# Reading an antibody interface on a cold-shock domain protein

Our target is a cold-shock domain (CSD) protein from Rhodospirillales.

Target sequence: MSDYQGDGGDVREVRGKIKWFRADKGYGFVTPADGSSDVFLHISALKDAGLQDAPEGSSIHCEVGQGRKGIQVLRIISLDTSTATARPPRRPSMPPRMSDH

The binder is an antibody Fv, with heavy (HC) and light (LC) chains numbered sequentially.

Starting design: VH: QVQLVQSGAEVKKPGASVKVSCKASGYSLEDLLITWVRQAPGQGLEWMGWIKALLDMTNYAQRLQGRVTMTTDTSTSTAYMELRSLRSDDTAVYYCARIPRVGVKGRRNALDPWGQGTLVTVSS VL: DIQMTQSPSSLSASVGDRVTITCRASQSISDYLNWYQQKPGKAPKLLISAASTLASGVPSRFSGSGSGTDFTLTISSLQPDDFATYYCQQSDLRSSTFGQGTKLEIK

Here is the predicted structure of the unmutated complex.
Amino acid sequence: MSDYQGDGGDVREVRGKIKWFRADKGYGFVTPADGSSDVFLHISALKDAGLQDAPEGSSIHCEVGQGRKGIQVLRIISLDTSTATARPPRRPSMPPRMSDH
Amino acid sequence: QVQLVQSGAEVKKPGASVKVSCKASGYSLEDLLITWVRQAPGQGLEWMGWIKALLDMTNYAQRLQGRVTMTTDTSTSTAYMELRSLRSDDTAVYYCARIPRVGVKGRRNALDPWGQGTLVTVSS
Amino acid sequence: DIQMTQSPSSLSASVGDRVTITCRASQSISDYLNWYQQKPGKAPKLLISAASTLASGVPSRFSGSGSGTDFTLTISSLQPDDFATYYCQQSDLRSSTFGQGTKLEIK
Repeated sequence: MSDYQGDGGDVREVRGKIKWFRADKGYGFVTPADGSSDVFLHISALKDAGLQDAPEGSSIHCEVGQGRKGIQVLRIISLDTSTATARPPRRPSMPPRMSDH
Repeated sequence: QVQLVQSGAEVKKPGASVKVSCKASGYSLEDLLITWVRQAPGQGLEWMGWIKALLDMTNYAQRLQGRVTMTTDTSTSTAYMELRSLRSDDTAVYYCARIPRVGVKGRRNALDPWGQGTLVTVSS
Repeated sequence: DIQMTQSPSSLSASVGDRVTITCRASQSISDYLNWYQQKPGKAPKLLISAASTLASGVPSRFSGSGSGTDFTLTISSLQPDDFATYYCQQSDLRSSTFGQGTKLEIK
């Protein structure tokens, strides 16, 4: 029997940094500042906030909850790109597998 | 132009369940964050919880935990709220409402638009 | 849960009057405060989001102010169309709460 948490979950606030985000894949991850497990970030949360991208190293304040893919960003409260690190765009290749967290 | 259209009025007996639908037009269901709110006759508004369809994520008012289930059907762009083990004090108009897609600031989860409401009457 | 207390519960005023309705939160909610207007038999309608941001299509005679625990909805010059019940909402996605409502009657 798969894990079942019912239809509800606890929503909480998280502060952290963008681990990476691939706009071409539509997802990425947040590394929480408190050292808890990485949080899945779907492009829909960026679109809901009026954002197009989430550069690596950006500081993020968000709400998270339990969803289909585990713990996920529900809504972005703020994104501060002044702490972002520059990275070259990834060349087209085989899509990476979605991480467990 | 976004509209939320709800299912019609229902009469139920105590102990039964009710499932109210809320059909979104002008939206992809994947973009929906739908909140449910009820209003007993002559009373104020009571927040029941919400569902984020794309993430299959829900959150319910603590007073309703165990009795409420919110779901979506993406093929019909419809959200559902089911309330079980009905009591007479569950008699109310049930509304669905959307939290609009906005920038990072300026909206603070405000509800716009609202469905027209569904009267659920629970009587013996 | 955060309790939201509106004042007054009801009031009567004349066309042209300045009307003020207050909403107090039992703890700080920053600017997570929204105002709604509801006419009998109708769904609520958003007036103000984020304490002070006027919703699209809402007349400029409506305004909101406040932050933290104390919030105010103001109608600067009351019109006959403003007869309604007004609700504040604290809108935290973890648990949201409405005020009990303020019924505004036009004299």

The site spans strands carrying E13, H42, E63 and Q72 to I77, a helix around D48, and loop residues V11 and R68. Binder residues always get an HC or LC label; unlabelled residues are the target's.

Every structure and effect we discuss is computed, not measured. We compare each mutant with the parent sequence, meaning the best design so far.

## LC Y32L + L93M

LC Y32 grazes I77, and LC L93 rests on L74. With these mutations, the binder may well bind more avidly, as modelled, and both carry forward. LC L32 has no lasting contact, LC M93 stays on L74, and HC M57 picks up Q72. Flexible methionine perhaps fits this hydrophobic spot better, though either mutation could be responsible.

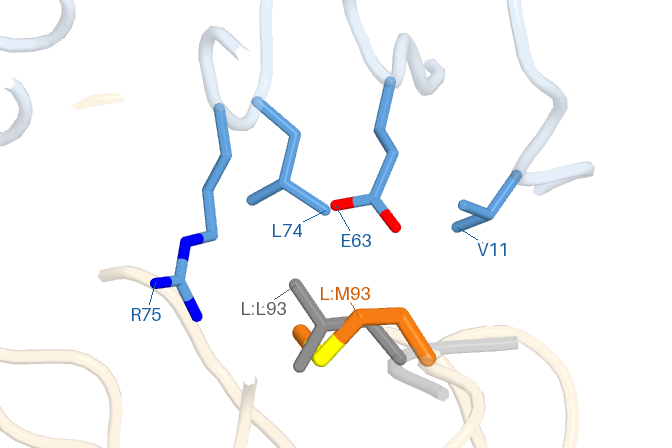
LC L93M beside target V11, E63, L74 and R75, with the old side chain gray, the new one orange and target residues blue. Each close-up shows one of several predicted models, with close polar atoms joined by dashes; the description keeps to bonds found in a majority of the models.

## HC K105T + R108P

In CDR-H3, HC K105 brushes I76 and I77, and HC R108 brushes E63, R75 and I77. The predicted effect on binding is neutral, so we keep the parent sequence. Neither replacement holds a contact, suggesting those light touches contribute little.

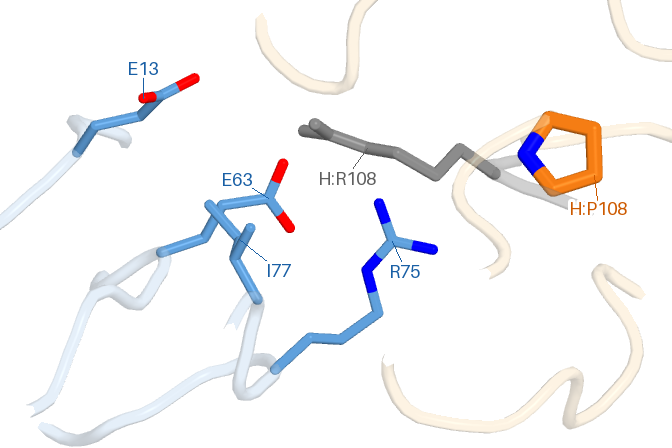
HC R108P near target E13, E63, R75 and I77.

## HC L54A + R108P

HC L54, in CDR-H2, lies against H42, while HC R108 sits at the interface's edge. Predicted affinity shows no real departure from the parent sequence, which stays. HC A54 only skims S44, but HC R107 gains a salt bridge to E13, possibly offsetting the lost packing.

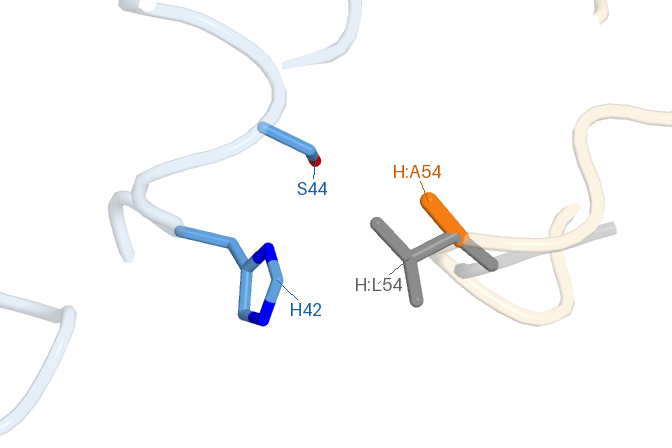
HC L54A near target H42 and S44.

## HC L54Y + N59T

HC L54 meets H42, and HC N59 meets V11. Once these mutations are made, the predicted interaction is severely undermined, and we discard them. The mutant has no reliable pose to inspect. Tyrosine may be too bulky beside H42, but that is a guess.

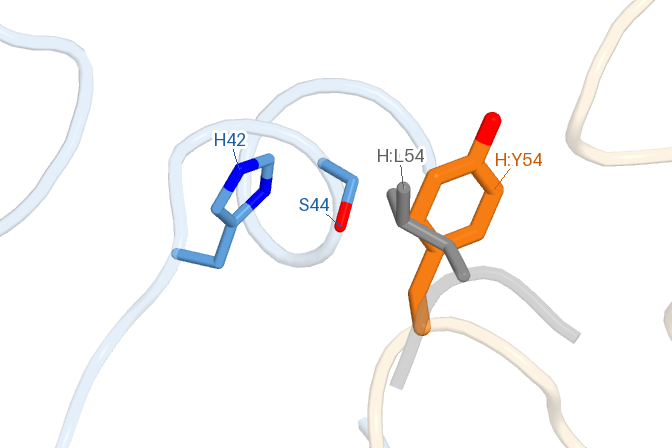
HC L54Y laid onto the parent sequence's pose, with target H42 and S44.

## HC L55M + LC R94K

HC L55 packs against H42 and Q72, its backbone hydrogen-bonding to Q72 and R68; LC R94 leans on V11. With this pair, the binder may well bind less avidly, by prediction, so the parent sequence stands. HC M55 retains only the R68 bond, and LC K94 hardly reaches V11. Thinner packing at both positions is the likely cost.

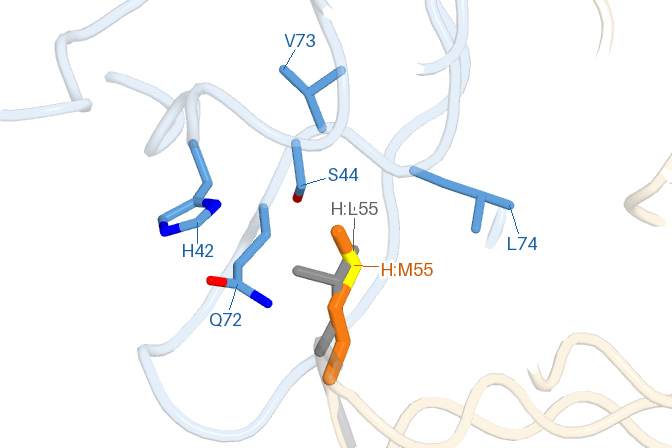
HC L55M among target H42, S44, Q72, V73 and L74.

## HC L54A + P100R

HC L54 contacts H42, whereas HC P100 has no steady partner. The computed effect on binding is strongly positive, and this becomes the parent sequence. The pose shifts: HC K52 trades its D48 salt bridge for a hydrogen bond to the L74 backbone, and HC R101 reaches A49. HC A54 only grazes H42 and S44, and HC R100 still lacks a partner.

So why the gain? HC L54A appeared earlier in a neutral pair, so removing proline may let CDR-H3 settle differently, although no mutant isolates that.

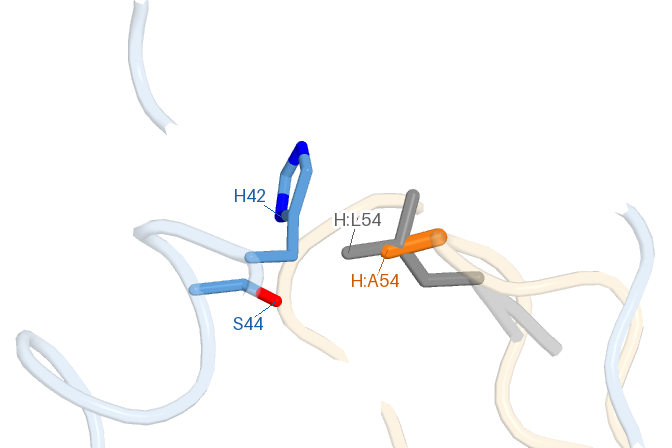
HC L54A beside target H42 and S44.

## HC T58V + LC M93T

HC T58 brushes Q66, and LC M93 covers L74. Predicted affinity declines from the parent sequence, so neither is kept. HC V58 brushes G8 instead, LC T93 leaves L74 to hydrogen-bond with E63, and HC K52 loses its bond to L74. An added polar contact apparently fails to repay what is lost around L74.

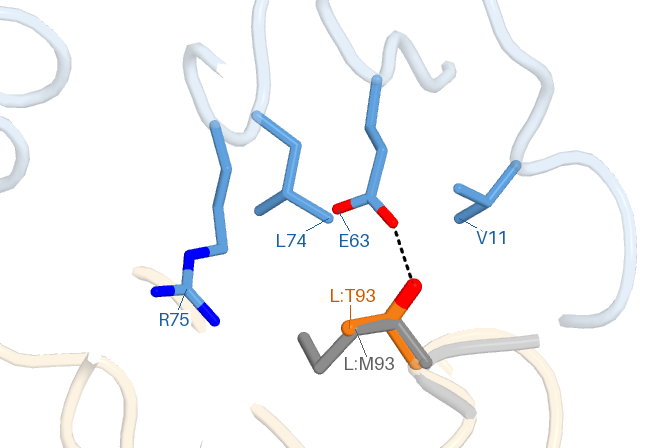
LC M93T with target V11, E63, L74 and R75.

## HC V104L + LC R94N

HC V104 sits on A49, and LC R94 on V11. Once both are mutated, the modelled interaction is essentially preserved, and the parent sequence remains. LC N94 packs against D10 and V11 and hydrogen-bonds to the V11 backbone, while HC L104 loosens from A49 and LC M93 from L74. Gains and losses plausibly cancel.

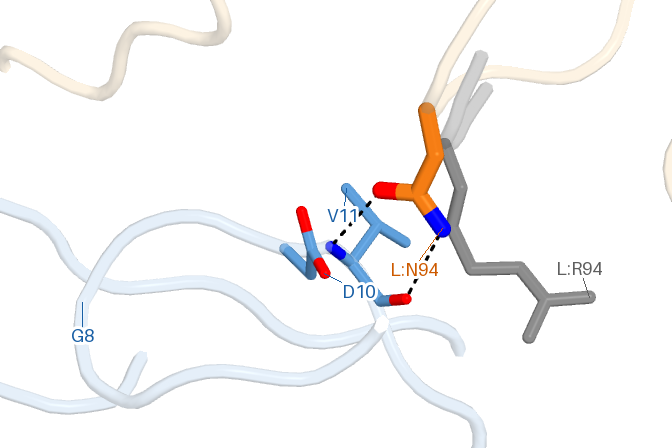
LC R94N near target G8, D10 and V11.

## HC L33N + L55I

HC L33, in CDR-H1, presses on L74; HC L55 contacts H42, Q72 and the R68 backbone. With these mutations, the binder is expected to bind far less avidly, and we drop them. No trustworthy pose emerges. Polar asparagine could suit L74 poorly, or isoleucine's early branch could distort CDR-H2; we cannot tell.

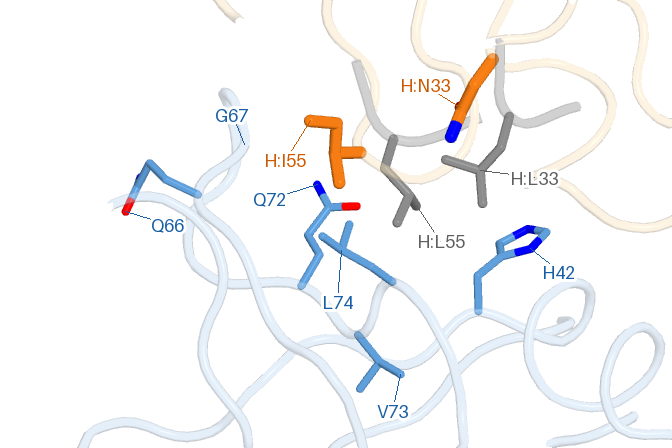
HC L55I + L33N with target H42, Q66, G67, Q72, V73 and L74.

## HC A54V + R107K

HC A54 skims H42 and S44. HC R107 forms a salt bridge with E13, packs against I77 and bonds to R75 through its backbone. The predicted effect on binding is positive, and both join the parent sequence. HC V54 restores packing on H42, while HC K107 keeps the arginine's contacts and adds E63. Valine may fill the gap without crowding, and lysine may fit better by the two glutamates; they share the credit.

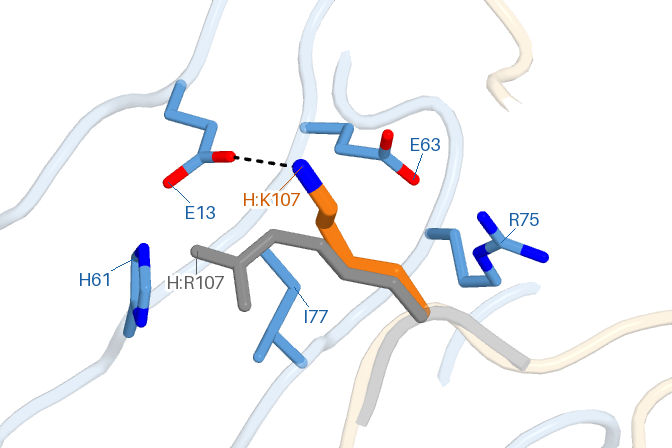
HC R107K among target E13, H61, E63, R75 and I77.

## HC L33M + L55D

HC L33 rests on L74, and HC L55 on H42 and Q72. Predicted affinity falls far below the parent sequence, which we retain. HC M33 still covers L74, but HC D55 exchanges the leucine's packing for a backbone bond with R68. The pose shifts, and HC R101 loses its D48 salt bridge. A short, charged side chain probably cannot replace leucine here.

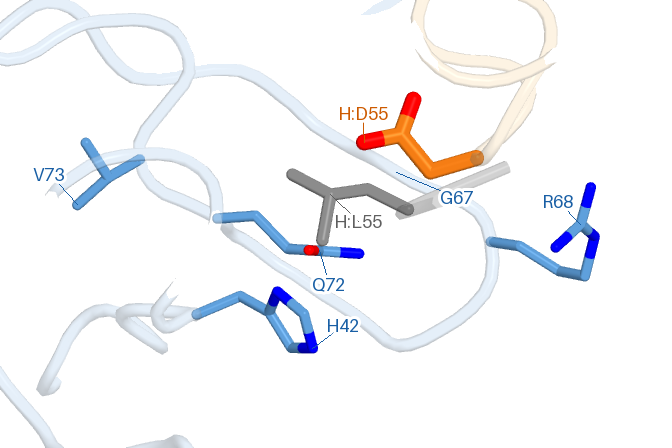
HC L55D near target H42, G67, R68, Q72 and V73.

## HC V54L + R101E

HC V54 touches H42. HC R101 lies along D48, A49 and the like-charged R75, forming a salt bridge with D48 and a hydrogen bond to the I76 backbone. Once these mutations are made, the computed interaction is badly weakened, and both are rejected. HC L54 merely grazes H42 and S44, HC E101 only brushes R75, and HC G106 loses its backbone bond with I77. Charge reversal beside acidic D48 is the likelier culprit.

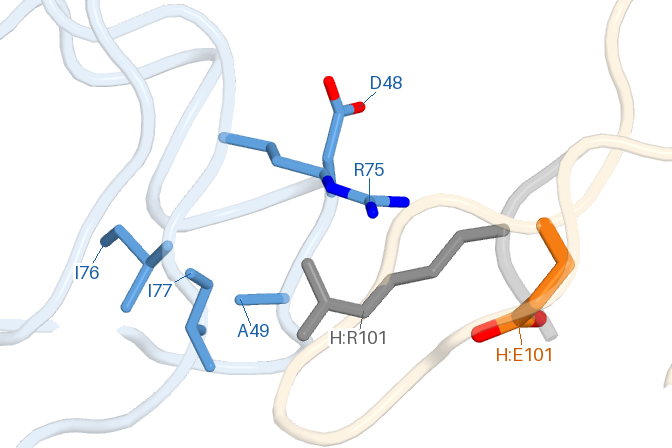
HC R101E with target D48, A49, R75, I76 and I77.

## HC W50M + D56E

HC W50 spans V11 and L74, and HC D56 pairs with R68. With these mutations, the binder may well bind much less avidly, as computed, so the parent sequence holds. HC E56 keeps the salt bridge, but HC M50 reaches only L74. That points toward the loss of tryptophan's broad ring, which can cover both hydrophobic residues.

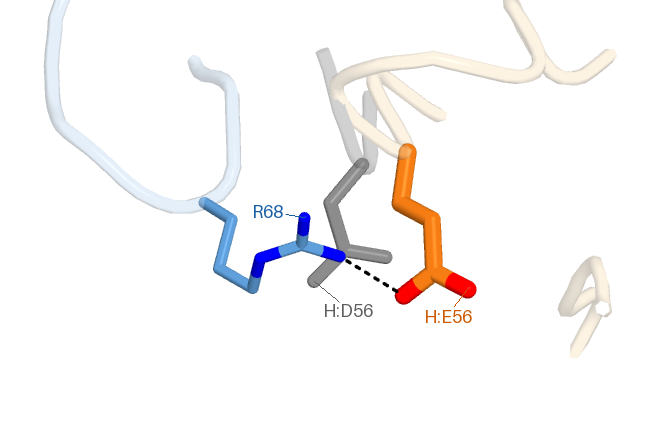
HC D56E beside target R68.

## HC K107R + R108G

HC K107 engages E13, E63, R75 and I77, while HC R108 just touches R75. The predicted effect on binding is strongly negative, and neither carries forward. HC R107 keeps E13 and I77 but loses E63 and R75, and the HC G106 bond to I77 disappears. Arginine served in earlier parent sequences, so glycine's flexibility may also be unsettling the loop.

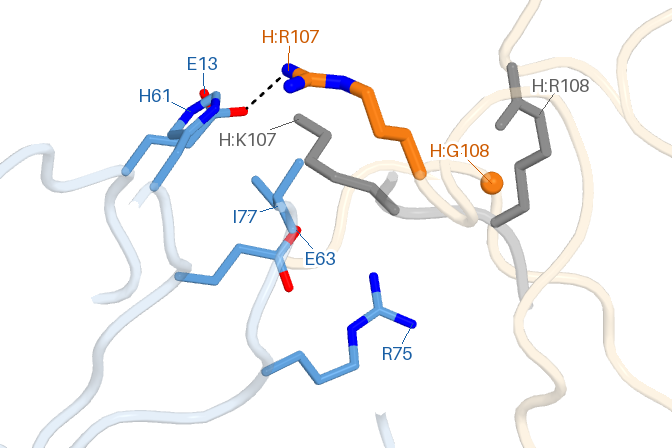
HC K107R + R108G near target E13, H61, E63, R75 and I77.

## HC N59Y + R101Y

HC N59 skims D7, G8 and V11; HC R101 holds D48, A49, R75 and the I76 backbone. Predicted affinity stays about level with the parent sequence, which continues unchanged. HC Y59 packs against D10 and V11, HC Y101 against D48 and R75, and HC K52 takes over the D48 salt bridge. With such compensation, the arginine seems replaceable.

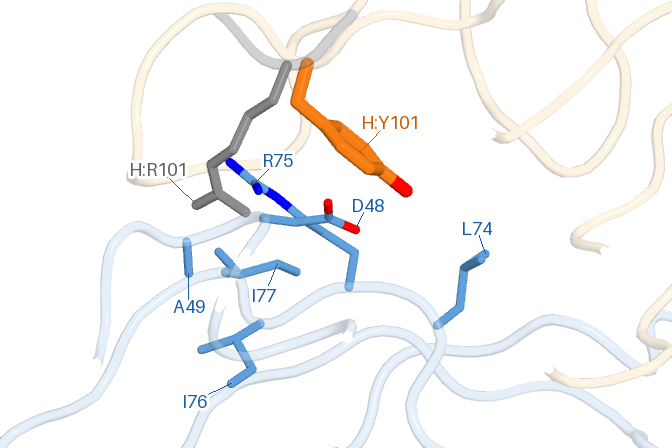
HC R101Y among target D48, A49, L74, R75, I76 and I77.

## HC R101D + K107Y

HC R101 and HC K107 form salt bridges with D48 and E13, respectively. Once both are replaced, the modelled interaction is greatly undermined, and we set the pair aside. The pose shifts, HC D101 has no stable contact, and HC Y107 only brushes R75. Removing two positive charges and adding a negative one probably suits these acidic partners poorly.

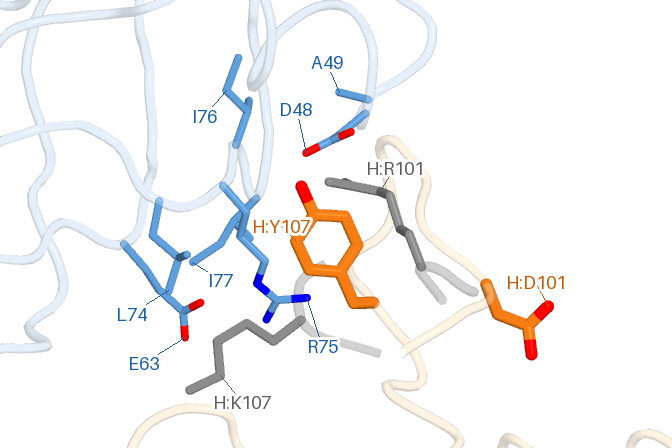
HC R101D + K107Y with target D48, A49, E63, L74, R75, I76 and I77.

## HC R101I + K107Y

Again we start with HC R101 on D48, and HC K107 on E13, E63 and I77. With these mutations, the binder is predicted to bind far less avidly, leaving the parent sequence in place. HC I101 packs against D48 and R75, much as tyrosine did, but HC Y107 makes no lasting contact and HC G106 releases I77. The comparison implicates the lost lysine, without isolating it.

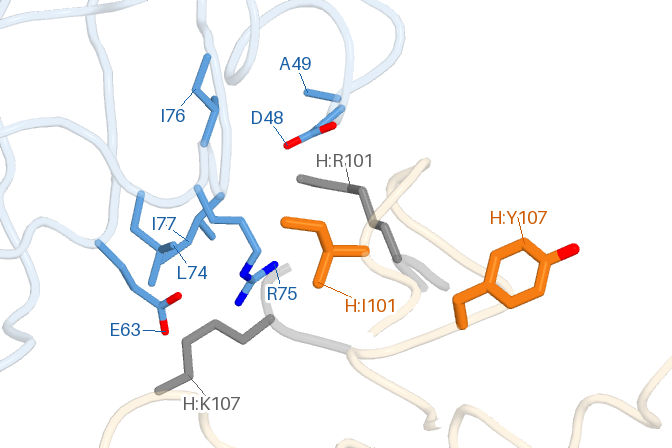
HC R101I + K107Y with target D48, A49, E63, L74, R75, I76 and I77.

## What this target wants

Our best design carries HC L54V + P100R + R107K and LC Y32L + L93M. It has a confidently modelled interface and is predicted to bind far better than the start.

Final design: VH: QVQLVQSGAEVKKPGASVKVSCKASGYSLEDLLITWVRQAPGQGLEWMGWIKAVLDMTNYAQRLQGRVTMTTDTSTSTAYMELRSLRSDDTAVYYCARIRRVGVKGKRNALDPWGQGTLVTVSS VL: DIQMTQSPSSLSASVGDRVTITCRASQSISDLLNWYQQKPGKAPKLLISAASTLASGVPSRFSGSGSGTDFTLTISSLQPDDFATYYCQQSDMRSSTFGQGTKLEIK

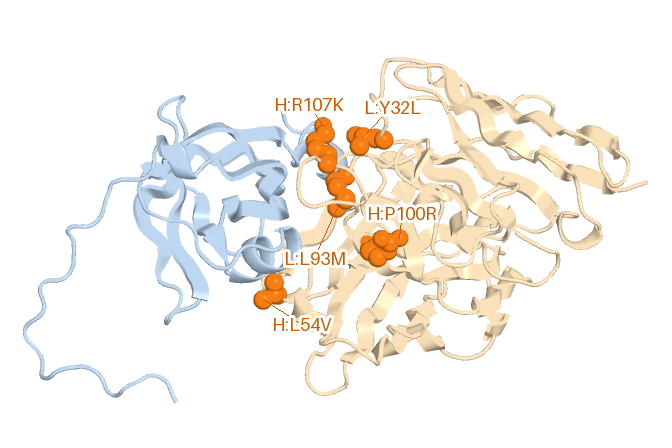
The whole final complex, target pale blue and binder pale orange, with side chains that differ from the start as orange spheres.

Remember that these mutations come in pairs, so each positional preference is an inference. The predictions favor hydrophobic cover for L74 from HC L33, HC W50, HC M57 and LC M93, with the tryptophan also reaching V11. Against H42 they favor compact HC V54 and leucine at HC 55, while acidic HC D56 pairs with R68.

In CDR-H3 they favor arginine over proline at HC 100, lysine at HC 107 facing E13 and E63, and a long side chain at HC 101, either arginine or, alongside HC N59Y, tyrosine. The loop should keep the backbone bond between HC G106 and I77.

They disfavor acids at HC 55 or HC 101, tyrosine at HC 54 or HC 107, glycine at HC 108, and trading the packing around L74 for polar side chains.